# Designing a minibinder for a Streptomyces GyrI-like domain-containing protein

Target sequence: LGRTQLAVEALRELLDPEAERTAALDVMPAQQVFAVSLDVPEGADLSWYDSAMRDLDAAAGRRPVLPAGGRYEHELFTEGHGRATVYLPADVPLPPGAPDTVRELRLPRRTAVVATHLGPHDDLDLTYGAVGSFAARNGLRAQSIVEEVYLVGPRDTDEPDRWRTLVAWLVEPDAD

Starting binder: SEEKIQGFIKLIIGPGPFGKAKKLLEKYKDNREVKEFLMEKAKEALDEIKDIVEKYGFSQKIYEDKKKEYEELREKYLN

All structures and outcomes here are computed predictions, with no affinity measurements behind them.

## Variant 1

Q: What does p.Ile5Lys do in the binder's first helix?

A: The variant ranks far worse. Ile5 rests against target Ser144, but with lysine the complex cannot be modelled reliably. This spot may favor a nonpolar side chain.

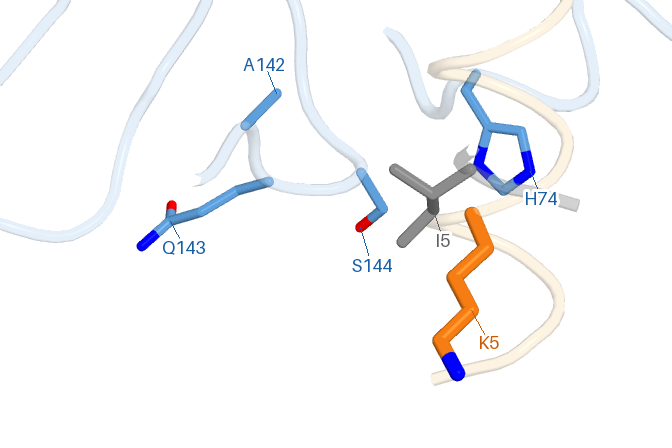
p.Ile5Lys overlaid on the earlier pose near target His74, Ala142, Gln143 and Ser144, with the old side chain gray, the new orange and target residues blue. Dashes in these pictures mark polar contacts in a single prediction; some don't hold up in repeat predictions, and the text doesn't count them.

## Variant 2

Q: How does p.Leu11Phe, in the same helix, fare?

A: A much weaker binder is expected. Leu11 only grazes target Thr78, and phenylalanine leaves the binder's placement uncertain. The ring may be too bulky, though that faint contact explains little.

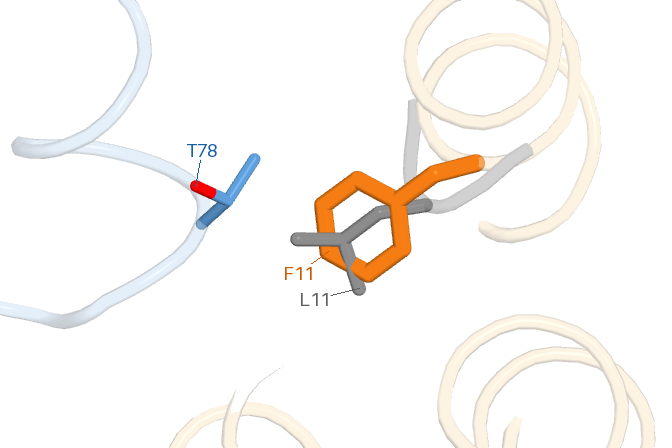
p.Leu11Phe with target Thr78.

## Variant 3

Q: What happens with p.Ile5His?

A: It ranks far below the working design, which is still the starting sequence. No dependable arrangement replaces isoleucine's contact with target Ser144. A polar ring seems a poor substitute for a branched hydrocarbon.

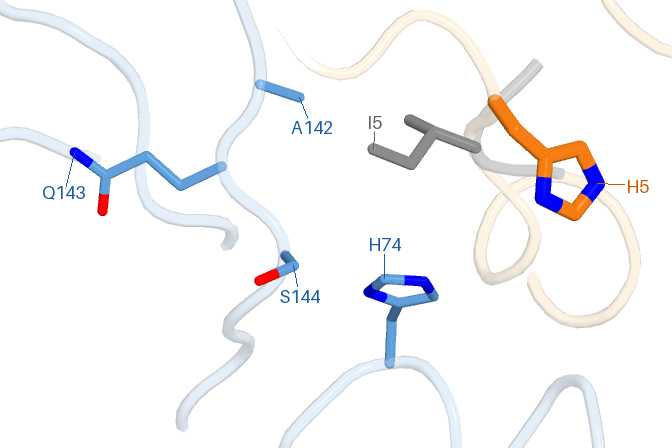
p.Ile5His with target His74, Ala142, Gln143 and Ser144.

## Variant 4

Q: What follows from p.Ile13Leu in the first helix?

A: The variant ranks worse. Both side chains meet target Gly132 and Ser133, but binder Phe37 loses target Leu14. Moving the branch point may alter how the helix sits.

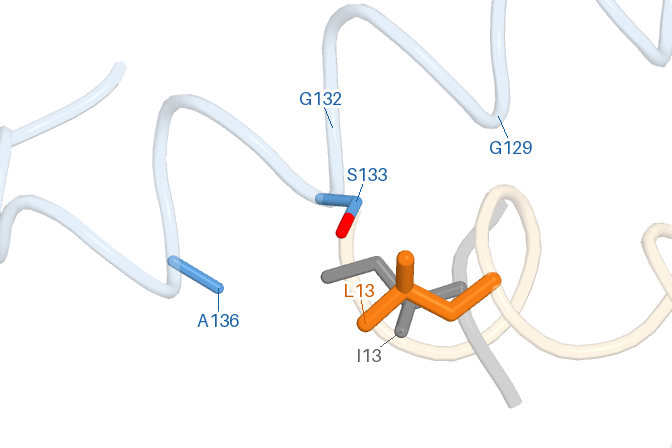
p.Ile13Leu with target Gly129, Gly132, Ser133 and Ala136.

## Variant 5

Q: What about p.Pro15Met in the first helix with p.Phe37Leu in the second?

A: The pair ranks better and enters the working design. Met15 reaches target Asp125, whereas proline had no consistent partner. Leu37 only brushes target Ala7 and Leu11, giving up phenylalanine's packing with Leu11 and Leu14. Removing proline may steady the helix, but neither change can be credited alone.

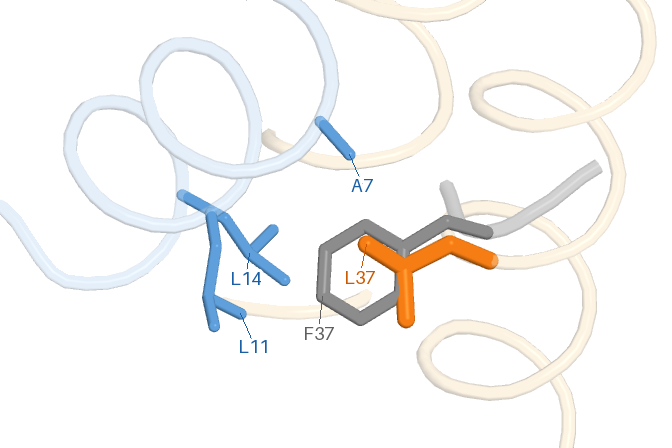
p.Phe37Leu with target Ala7, Leu11 and Leu14.

## Variant 6

Q: How does p.Asn31Arg fare in the loop after the first helix?

A: The ranking is essentially unchanged, so Asn31 stays. Arginine lies more fully against target Leu6, but binder Val34 loses target Ala7, perhaps cancelling the gain.

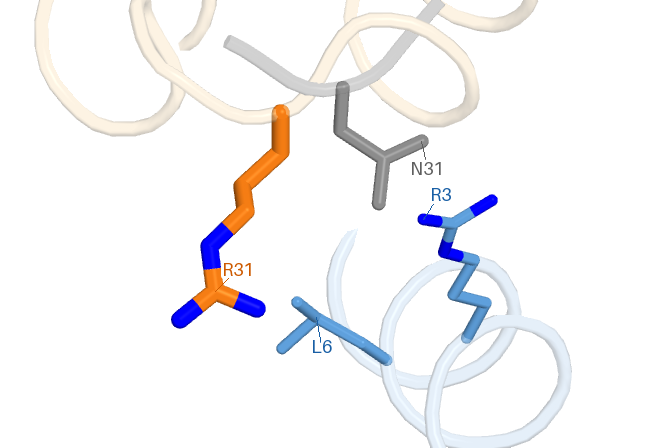
p.Asn31Arg with target Arg3 and Leu6.

## Variant 7

Q: What do p.Glu33Asp and p.Leu37Lys do together in the second helix?

A: They rank about level with the working design and are not kept. Asp33 forms a salt bridge with target Arg3, which glutamate only skimmed, while Lys37 loses leucine's faint contacts. Their effects may be small or offsetting.

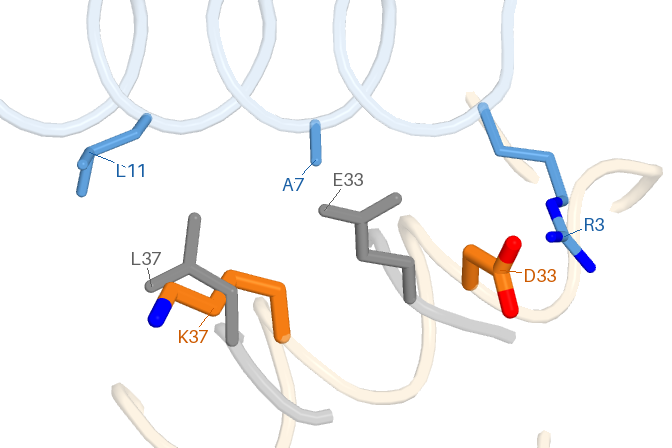
p.Glu33Asp and p.Leu37Lys with target Arg3, Ala7 and Leu11.

## Variant 8

Q: What is the effect of p.Gly16Lys in the first helix?

A: A stronger binder is expected, and Lys16 is carried forward. Glycine hardly reaches target Asp125 and Leu126; lysine stretches over target Gly129 and hydrogen-bonds to Ser133. Its long chain and polar tip plausibly use vacant space, and lysine also favors a helix more than glycine does.

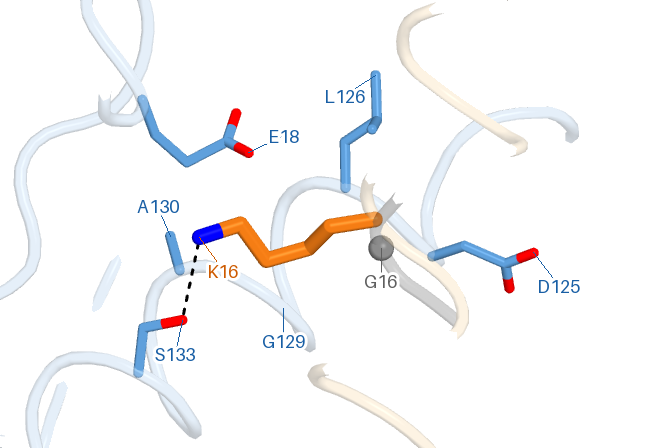
p.Gly16Lys with target Glu18, Asp125, Leu126, Gly129, Ala130 and Ser133.

## Variant 9

Q: Where does p.Leu24Arg, later in that helix, rank?

A: About the same, so Leu24 remains. Arginine preserves contact with target Glu13 and Leu14, adding a salt bridge and a hydrogen bond to Glu13's backbone. Lost contacts from binder Lys20 to target Asp16, and binder Tyr28 to Glu13, may balance this.

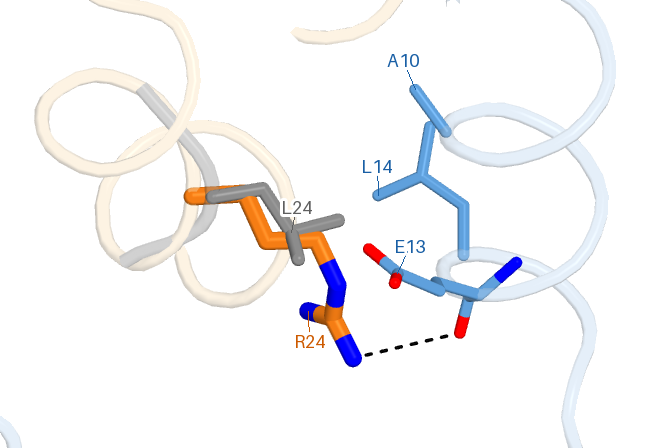
p.Leu24Arg with target Ala10, Glu13 and Leu14.

## Variant 10

Q: How does p.Ile5Glu compare with the working design?

A: It is expected to be a weaker binder. Ile5 now touches target His74, Ala142 and Ser144; glutamate keeps only Ser144 and adds Gln143. Together with lysine and histidine, it suggests a preference for hydrocarbon over polar groups of either charge.

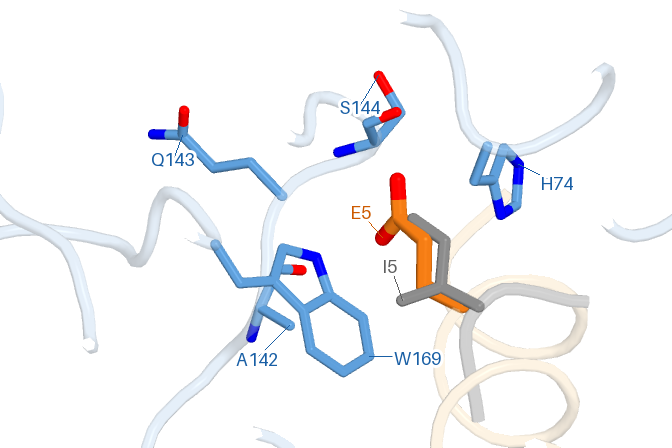
p.Ile5Glu with target His74, Ala142, Gln143, Ser144 and Trp169.

## Variant 11

Q: What does p.Ile12Leu do in the first helix?

A: It leaves the ranking much as it was, and Ile12 stays. Leucine loses target Gly132 but still meets Tyr128 and Trp169, aromatic partners that apparently accept either hydrophobic shape.

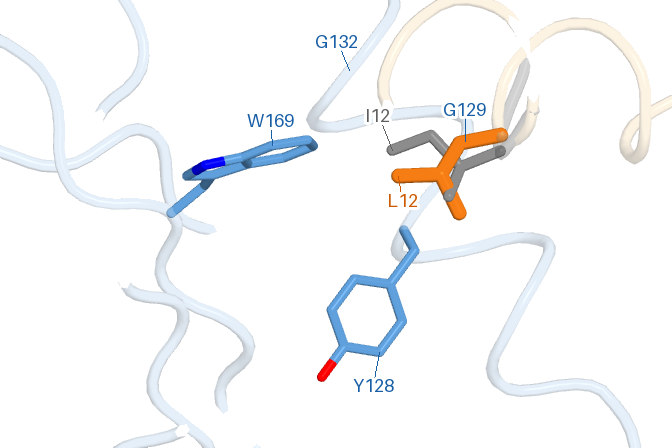
p.Ile12Leu with target Tyr128, Gly129, Gly132 and Trp169.

## Variant 12

Q: What comes of p.Tyr28Lys in the first helix with p.Phe58Thr in the loop before the third?

A: This variant ranks far worse. Lys28 keeps target Ala10 but trades tyrosine's packing and hydrogen bond with target Glu13 for a salt bridge, while binder Lys27 loses its own. Thr58 scarcely reaches target Thr78, which phenylalanine lay against. Losing either ring, or both, could be responsible.

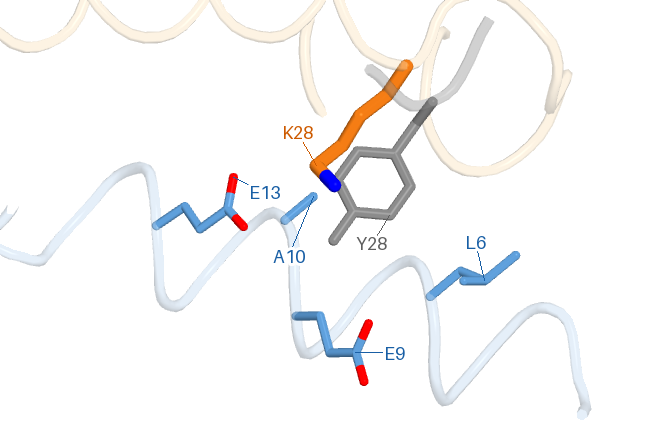
p.Tyr28Lys with target Leu6, Glu9, Ala10 and Glu13.

## Variant 13

Q: How does p.Gly19Ala, midway along the first helix, perform?

A: It ranks better and joins the working design. Glycine only grazes target Leu126, whereas alanine nestles against both Asp125 and Leu126. The methyl group probably fills a small gap and stiffens the helix.

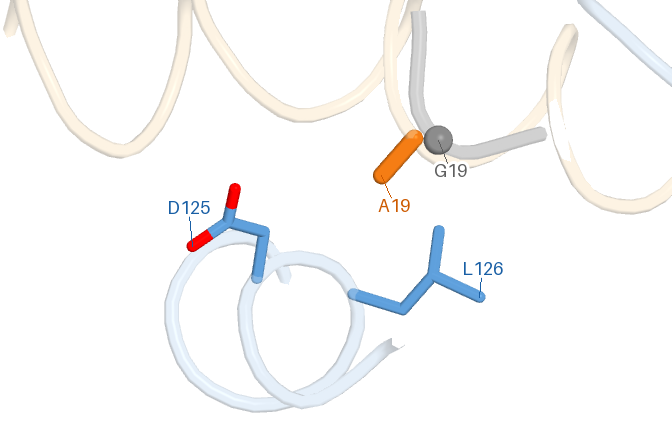
p.Gly19Ala with target Asp125 and Leu126.

## Variant 14

Q: What happens when p.Phe8Arg and p.Leu24Trp are combined in the first helix?

A: Predicted binding is much weaker. Arg8 keeps target His74 and Thr78 and gains a salt bridge to Glu75, but abandons Phe77, Val146 and Trp169. Trp24 keeps target Glu13 and loses Leu14. Lost hydrophobic packing is a likely cause, though the changes are not separated.

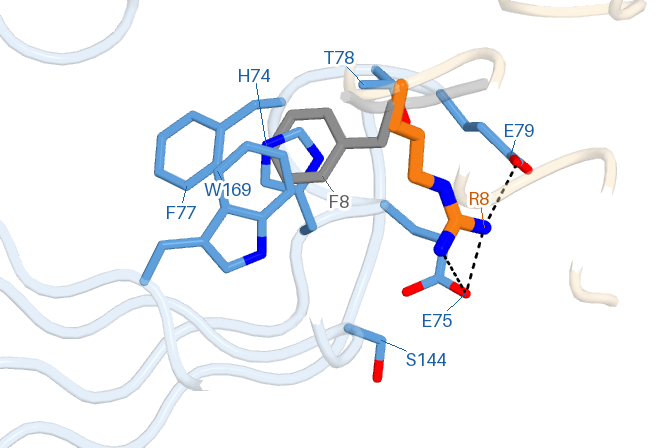
p.Phe8Arg with target His74, Glu75, Phe77, Thr78, Glu79, Ser144 and Trp169.

## Variant 15

Q: What about p.Ser59Asn, in the loop before the third helix?

A: The two designs rank about evenly, and Ser59 is retained. Asparagine keeps the backbone hydrogen bond with target Thr78 and adds hydrogen bonds to target Glu42 and the backbone of Glu79. These may simply replace bonds to water.

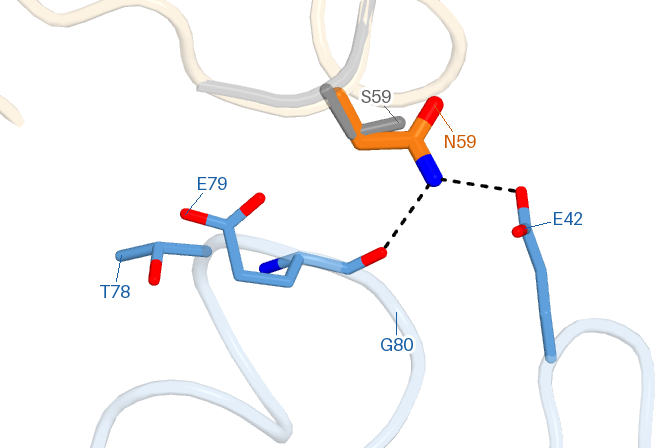
p.Ser59Asn with target Glu42, Thr78, Glu79 and Gly80.

## Variant 16

Q: What does p.Lys20Pro do in the first helix?

A: The result ranks far worse. Proline still meets target Leu14 and Leu126 but loses lysine's hydrogen bond to the backbone of Glu13. Binder Met15, Tyr28 and Glu33 also lose interactions, suggesting that proline distorts the helix.

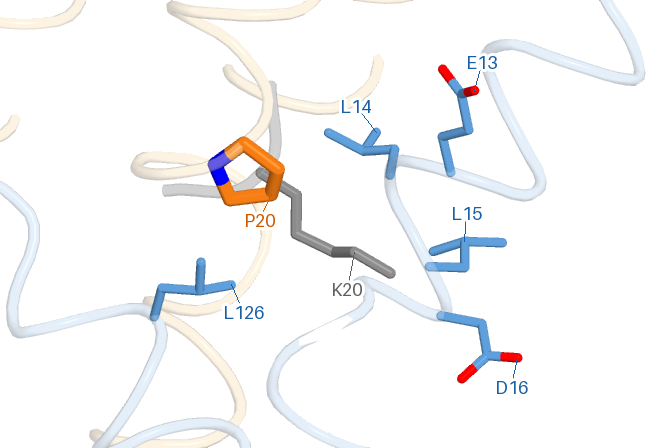
p.Lys20Pro with target Glu13, Leu14, Leu15, Asp16 and Leu126.

## Variant 17

Q: How do p.Ile12Val and p.Pro17Met fare together in the first helix?

A: The variant is expected to be a stronger binder, and both changes are kept. Val12 holds target Tyr128 and Trp169 while exchanging Gly132 for Gly129. Met17 settles against target Leu14, which proline only brushed. Better packing or a more regular helix could explain this, but each change's share is unknown.

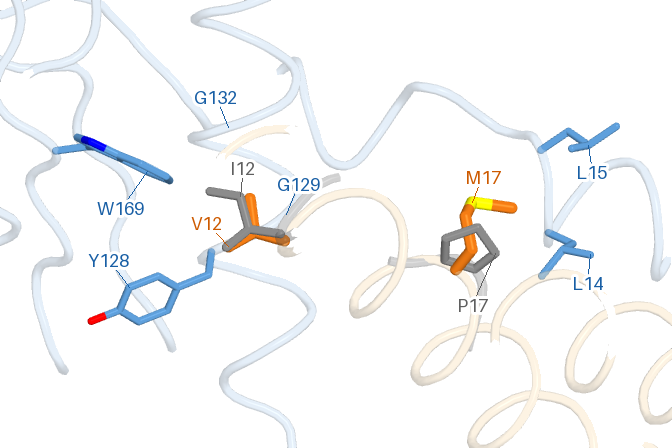
p.Ile12Val and p.Pro17Met with target Leu14, Leu15, Tyr128, Gly129, Gly132 and Trp169.

## The final design

Variant 17 is the best overall, ranking far better than the start, with a confidently predicted interface. It carries p.Ile12Val, p.Pro15Met, p.Gly16Lys, p.Pro17Met, p.Gly19Ala and p.Phe37Leu.

Final binder: SEEKIQGFIKLVIGMKMFAKAKKLLEKYKDNREVKELLMEKAKEALDEIKDIVEKYGFSQKIYEDKKKEYEELREKYLN

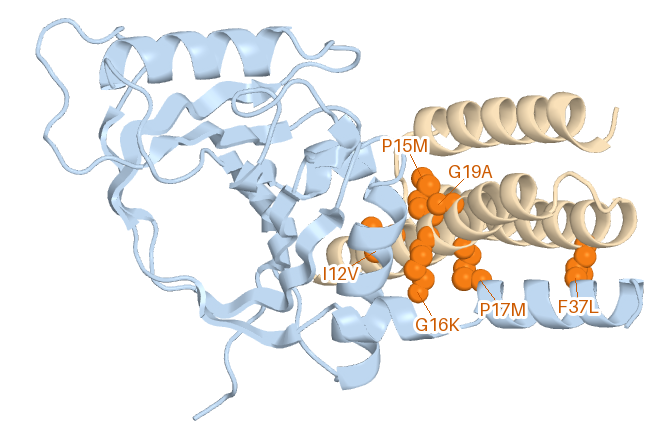
The final complex, with the target pale blue, the binder pale orange and side chains that differ from the start as orange spheres.

## What this target wants

The predictions favor an interface carried mainly by the binder's first helix. Its hydrophobic face has Ile5 against target His74 and Ala142 to Ser144, Phe8 against Phe77 and Trp169, and Ile9 and an aliphatic residue at 12 also against Trp169. At 13, isoleucine is preferred to leucine.

Midway along, the models favor helix-forming side chains: binder Lys16 reaching target Ser133, a small Ala19 beside Leu126, and Lys20 bonding to the backbone around Glu13. Methionines at 15 and 17 appear in better designs, though only alongside other changes. Binder Tyr28, by target Glu13, and Phe58, by target Thr78, are worth keeping, with the same caveat.

The predictions argue against polar residues at binder position 5, phenylalanine at 11, proline at 20 and, less certainly, trading hydrophobic or aromatic packing for salt bridges. Extra polar contacts at 24, 33 and 59 bring no clear predicted gain.